A helical minibinder against the penicillinase repressor of Pedobacter sp. BMA

The starting design is a 90-residue minibinder that rests its second, third and fifth helices against the penicillinase repressor from Pedobacter sp. BMA. All structures and outcomes here are computed, and the judgments of interface quality have no experimental support.

Target sequence: MLKNKFNRIEMQILEALWIQENLLSRDILENVNSSKIAYSTLSMSLRLLENKGFISHRKVNNAFHYYAILKKEDYLVSLIKGILDGHFSSNQDELINYIH

Starting binder sequence: MKDKLNVSEDERLDALAELEEFRESGSGEMTPEIEEALVLVLMSFLNITREEFEAAFEKYKAENPDGSKSLLDFARVILREAERRHAERQ

Structure prediction before any mutation:
Amino acid sequence: MLKNKFNRIEMQILEALWIQENLLSRDILENVNSSKIAYSTLSMSLRLLENKGFISHRKVNNAFHYYAILKKEDYLVSLIKGILDGHFSSNQDELINYIH
Amino acid sequence: MKDKLNVSEDERLDALAELEEFRESGSGEMTPEIEEALVLVLMSFLNITREEFEAAFEKYKAENPDGSKSLLDFARVILREAERRHAERQ
């Protein structure tokens, strides 16, 4: 089960890579430009996501191209499932036990 | 949160952040804001419009008159169907 909480920049990076695989860091920066972050902040976020195993890169024509390891479907399923597992309102037997 | 949602990037990211916080709380209340965030994420997961989502939810409620009709119960059904279809593709 995925337990990680992503900050805004991390989520913007993931969304960019879910839309378009194999992006250069400068292309990712343009996609997160609404947050007006420095390149060094982006580089740190990329390293953290890669260290956690959520993205990776490959070298193509002497440049690093990033891609997502964590897929959008898997993230959304894990998020929704985590919410459902933590809340018991839909189970009649559990509701009866809760009242008692 | 894709092309069919007609919501801003800020609204999508806020919805995800609210749901992540709700998940981590484990015991938080289902507020109208959390319900809206869940609707947006489910619409994104299904890649459908709000009109299509509302119609599906109404159909679900009509087909389950004796059961719970909450958004969480509908979300559980959506996930079970998604897992079933994934298994069929494997």

Binder helix 2 forms salt bridges with target Lys5, Arg8 and Glu15 and reaches across to target Leu79 and Ile83. Helices 3 and 5 cover a hydrophobic strip that includes target Leu76, Val77, Ile80 and Leu84. Each candidate makes swaps in the incumbent, the best binder so far, and is compared with it.

The first candidate is L16R/A17L. Binder Leu16 lies against target Met11, while binder Ala17 has no consistent partner. The pair is expected to help and is carried forward. The new arginine keeps the methionine contact, reaches target Tyr75 and forms a salt bridge with target Glu15, though it approaches the positive target Lys72. The leucine meets target Asn7 and Arg8. Either longer side chain could account for the gain.

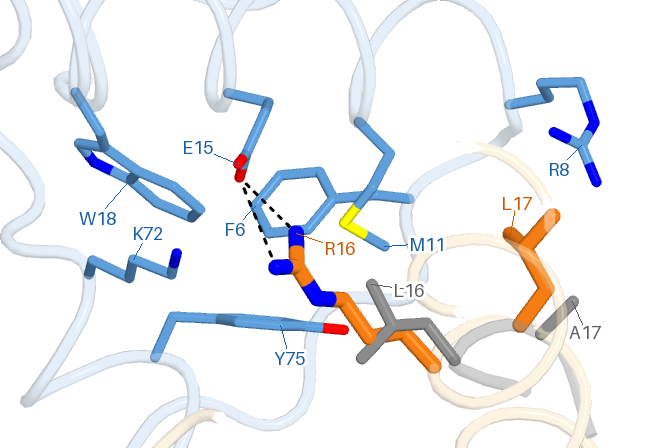
L16R/A17L near target Arg8, Met11, Glu15 and Tyr75, with old side chains gray, new ones orange and target residues blue. In every panel, a dashed line is a polar contact in that particular model; the discussion ignores those that don't recur across predictions.

E20L/F45N/L72F/L79F spans all three contacting helices. Binder Glu20 touches target Lys5 and hydrogen bonds to target Tyr75 and the backbone of target Phe6. Binder Phe45 covers target Glu73, Leu76 and Val77, and both leucines touch target Leu84. This is expected to hurt badly, and no reliable binding arrangement emerges. Lost hydrogen bonds, lost hydrophobic cover and crowding are all plausible causes.

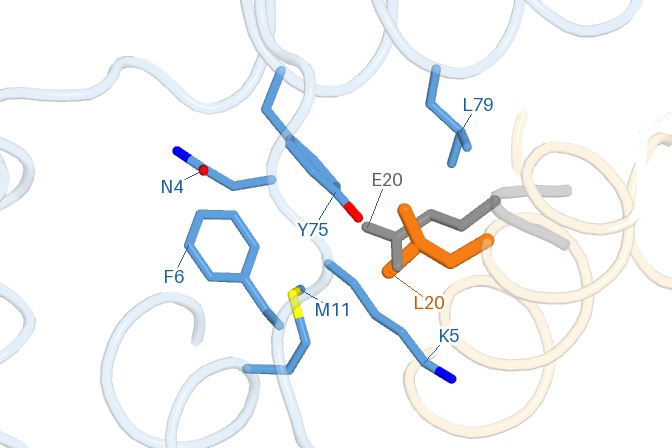
E20L beside target Lys5, Phe6 and Tyr75.

In L17A/R23K, the outgoing leucine touches target Asn7 and Arg8, and the outgoing arginine hydrogen bonds to the backbone of target Asn4. The swaps are expected to hurt. Alanine makes no lasting contact, and lysine rests on target Gly82 and Ile83 without the backbone bond. Binder Glu20 also loses its bond to target Phe6, so the cost may come from several places.

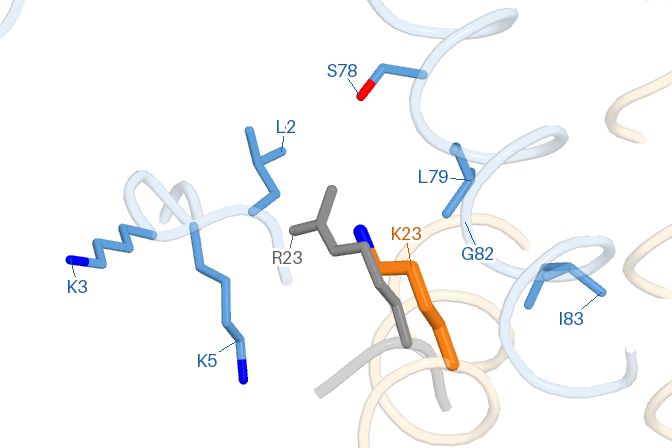
R23K near target Gly82 and Ile83.

Next comes R23H/V41P/F45H/D73N. Binder Arg23 and Asp73 hydrogen bond to target Asn4 and Ser89 respectively, while binder Val41 and Phe45 cover the hydrophobic strip. The combination is expected to hurt severely, leaving the binder without a dependable placement. Proline may disrupt helix 3, and histidine may be too polar for the strip, but neither is tested alone.

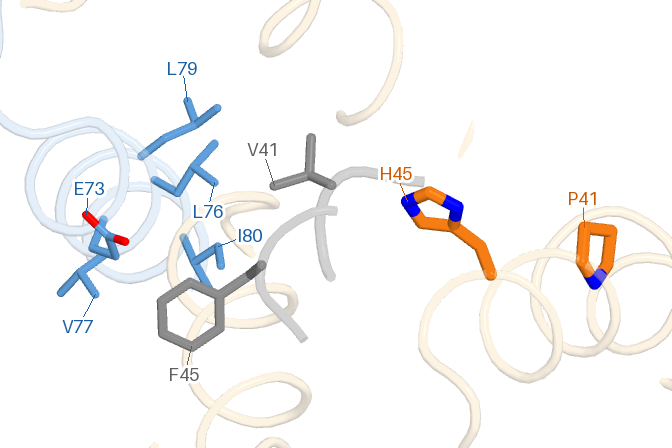
F45H/V41P laid onto the earlier design's pose, near target Leu76, Val77 and Ile80.

V41Y changes only the valine that sits against target Leu79 and Ile80. It is expected to hurt greatly. The complex can no longer be modelled with confidence, probably because a large, hydroxyl-tipped ring does not fit a space suited to a small aliphatic side chain.

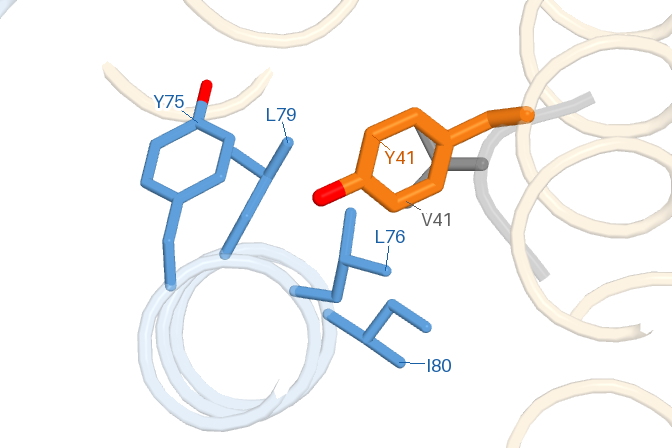
V41Y beside target Leu76, Leu79 and Ile80.

E21T/S70H replaces a glutamate paired with target Lys5 and a loop serine that grazes target Ser89. Little difference is expected, and the incumbent stays. Threonine hydrogen bonds to the same lysine, perhaps making up for the salt bridge, while histidine finds no regular partner.

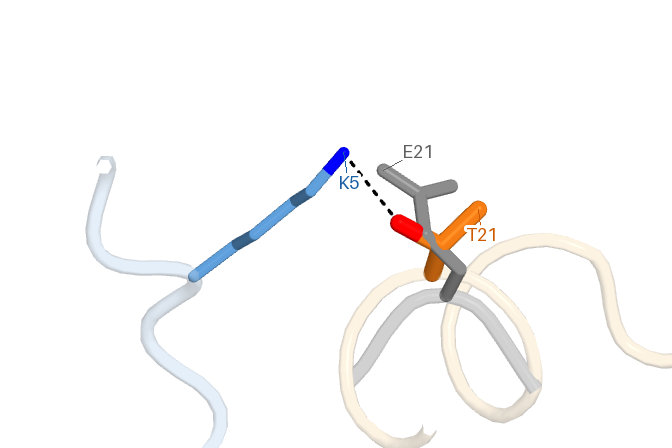
E21T next to target Lys5.

E20R reverses the charge of the residue that bonds to target Phe6 and Tyr75. This swap is expected to hurt a great deal. The binder adopts a different pose, in which the arginine only brushes target His100. It probably cannot replace glutamate as a hydrogen bond acceptor, and target Lys5 may repel it.

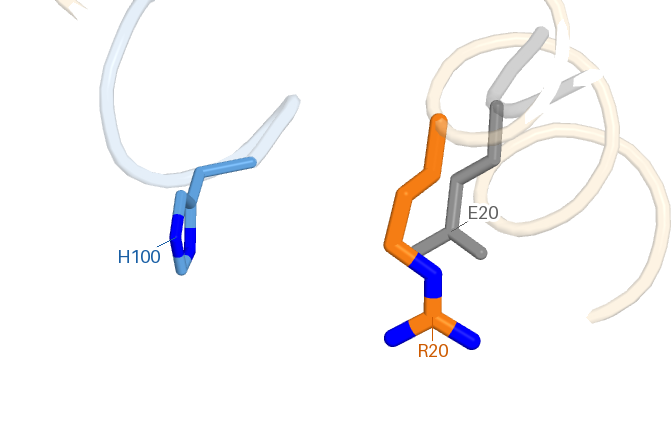
E20R near target His100, with the old binder laid onto the new pose.

S68F alters a loop serine in marginal contact with target Ser90. It is expected to be neutral and is not kept. The phenylalanine settles on no target residue, suggesting that this loop offers a ring little to bury against.

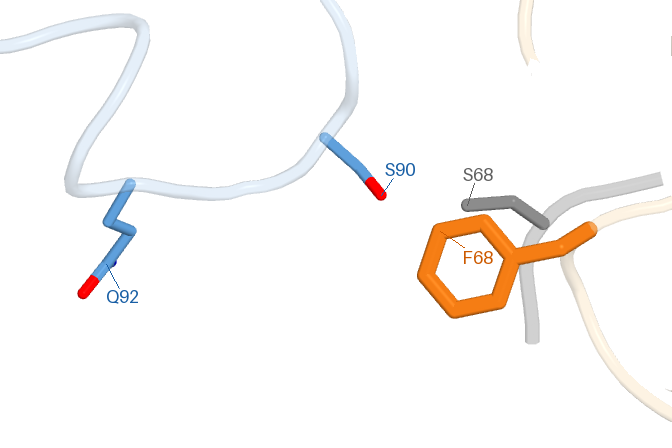
S68F near target Ser90 and Gln92.

L13V shortens a side chain lying on target Met11 and Gln12. The swap is expected to help, and this candidate becomes the incumbent. Valine keeps both partners and adds target Arg8, while binder Asp10 trades its salt bridge with that arginine for a hydrogen bond to target Ser34. The smaller residue may let helix 2 seat more comfortably.

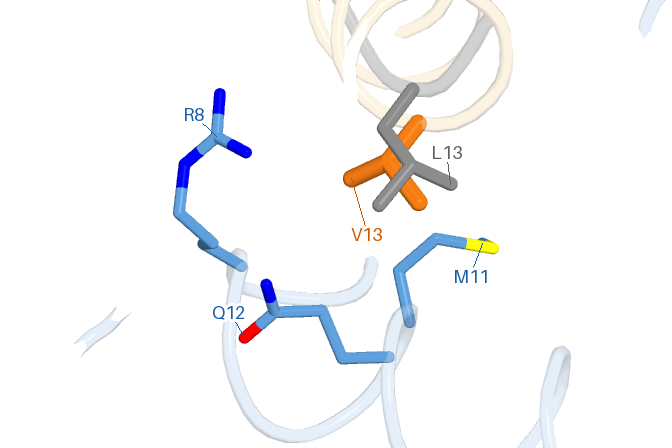
L13V among target Arg8, Met11 and Gln12.

R23I/A37S replaces an arginine that touches target Lys3 and Gly82 and bonds to the backbone of target Asn4, along with an alanine that has no regular partner. The pair is expected to leave things about level and is not adopted. Isoleucine nestles among target Leu2, Leu79, Gly82 and Ile83, while serine stays unengaged. The added nonpolar contact may offset the lost hydrogen bond.

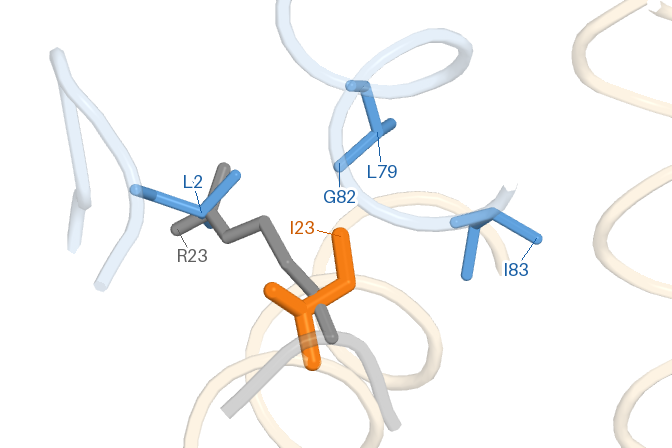
R23I near target Leu2, Leu79, Gly82 and Ile83, with the old binder laid onto the new pose.

L19F/F22N/L42F/L79F reworks the hydrophobic face, where binder Leu19 and Phe22 meet target Ile83, binder Leu42 skims target Ile80, and binder Leu79 touches target Val77, Ile80 and Lys81. Together the swaps are expected to hurt badly, and they yield no trustworthy complex. The added rings may overfill the interface while asparagine removes nonpolar cover.

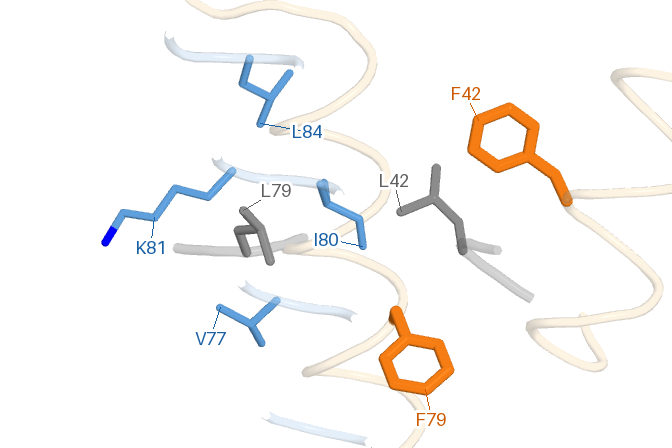
L79F/L42F laid onto the earlier design's pose, near target Val77, Ile80, Lys81 and Leu84.

R76L changes an arginine in helix 5 that lies along target Leu84 and Phe88. It is expected to hurt severely, and the binder's placement becomes uncertain. The contacts do not explain this, since leucine would seem to suit such nonpolar neighbours. Arginine's reach or its role in the binder's own fold may matter.

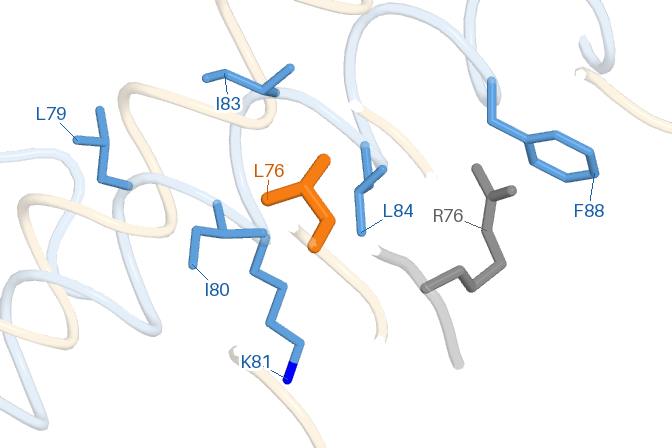
R76L laid onto the earlier design's pose, beside target Leu84 and Phe88.

E20D takes one carbon out of the acidic side chain that bonds to target Phe6 and Tyr75. This candidate is expected to hurt. Aspartate makes neither hydrogen bond and only grazes target Lys5, Phe6 and Leu79, and binder Arg23 moves its backbone bond from target Asn4 to Ser78. With the charge unchanged, insufficient reach is the likely cause.

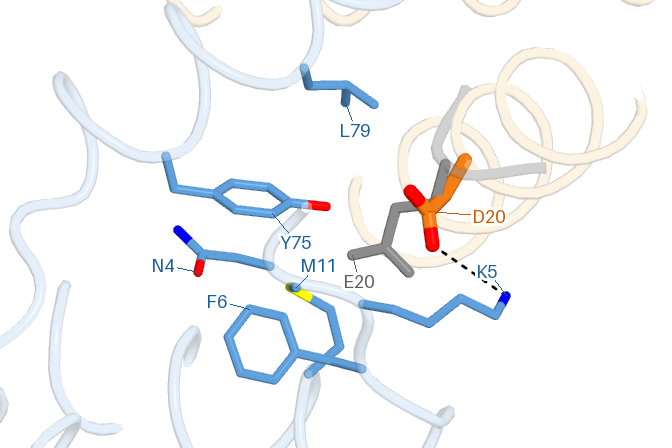
E20D near target Lys5, Phe6, Tyr75 and Leu79.

S8T/R23I changes a loop serine with no lasting target contact and, again, the arginine bonded to target Asn4. No real change is expected, so the incumbent stands. Threonine finds no partner, and isoleucine returns to target Leu2, Leu79, Gly82 and Ile83. This again suggests an even trade of a polar contact for nonpolar ones.

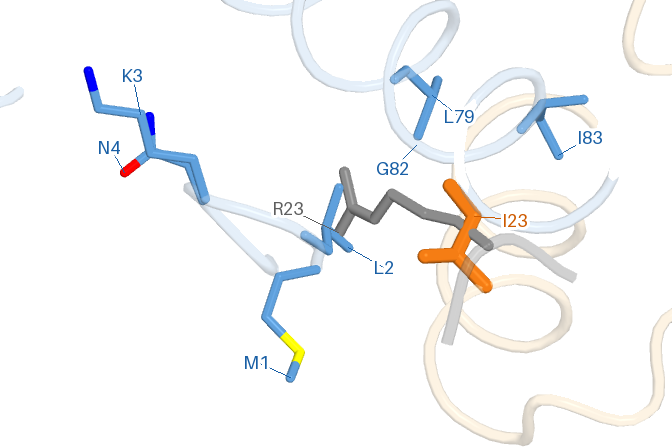
R23I among target Leu2, Asn4, Leu79 and Ile83.

E9P/E20Q/R23I/L79I combines that arginine swap with three others. Binder Glu9 lies against target Glu15, binder Glu20 bonds to target Phe6 and Tyr75, and binder Leu79 touches target Val77, Ile80 and Lys81. The set is expected to help, and all four swaps are carried forward. Proline meets target Glu15 and Ile19, and glutamine keeps both hydrogen bonds while adding target Leu2. Binder Ile23 takes its familiar site, and binder Ile79 keeps the leucine's partners. Removing a negative charge beside target Glu15 may contribute, but no single swap can be credited.

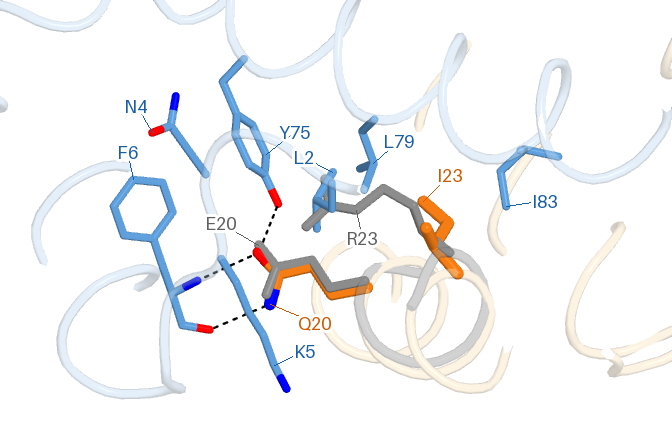
E20Q/R23I near target Leu2, Phe6, Tyr75 and Ile83.

In R12I/L17K/L72N/E83R, the outgoing arginine and glutamate form salt bridges with target Glu15 and Lys81 respectively. Binder Leu17 touches target Arg8, and binder Leu72 touches target Leu84 and His87. The swaps are expected to hurt greatly. Isoleucine only skims target Glu15, and lysine hardly reaches target Arg8. Asparagine sits against target Leu84 and Phe88, and the new arginine lies on target Val77 and Lys81. Lost salt bridges, neighbouring positive charges and a polar group on a nonpolar patch probably share the cost.

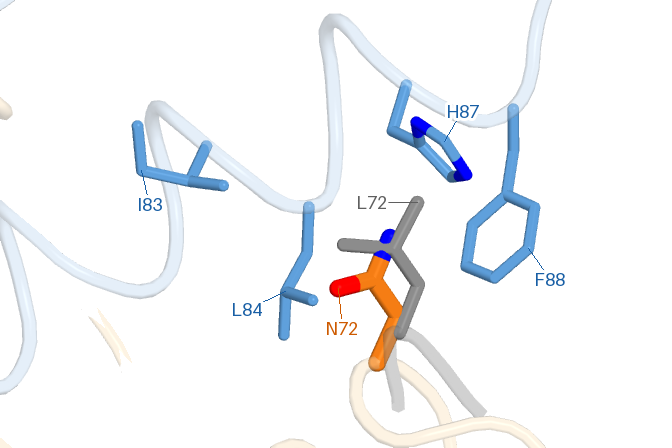
L72N beside target Leu84, His87 and Phe88.

The best design overall is the starting binder with E9P/L13V/L16R/A17L/E20Q/R23I/L79I. Its interface is modelled with confidence and is predicted to be far better than the starting one.

Final binder sequence: MKDKLNVSPDERVDARLELQEFIESGSGEMTPEIEEALVLVLMSFLNITREEFEAAFEKYKAENPDGSKSLLDFARVIIREAERRHAERQ

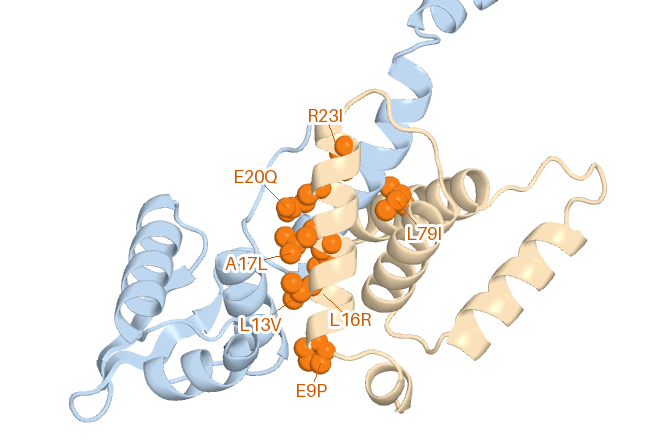
The whole final complex, with the target pale blue, the binder pale orange and side chains that differ from the start as orange spheres.

The predictions favor a binder that covers the target's hydrophobic strip, from Leu76 to Leu84, with closely fitted nonpolar side chains. Binder Leu19, Phe22, Ile23, Val41, Leu42, Phe45, Leu72 and Ile79 do that here, although arginine serves about as well at position 23. Position 41 appears to need a small side chain, and position 76 does much better with arginine than leucine. Candidates that bring extra rings or polar replacements to this face fare poorly, though most involve several swaps at once.

Along binder helix 2, the predictions favor glutamine or glutamate at position 20, long enough to hydrogen bond to target Tyr75 and the backbone of target Phe6, and they disfavor aspartate and arginine there. They prefer valine to leucine at position 13. The best model also has proline at 9, leucine at 17, arginines at 12 and 16 paired with target Glu15, and acidic residues at 14 and 83 paired with target Arg8 and Lys81. New positive charges facing those two basic residues look best avoided, and the swaps tried at loop positions 8, 68 and 70 bring no predicted gain.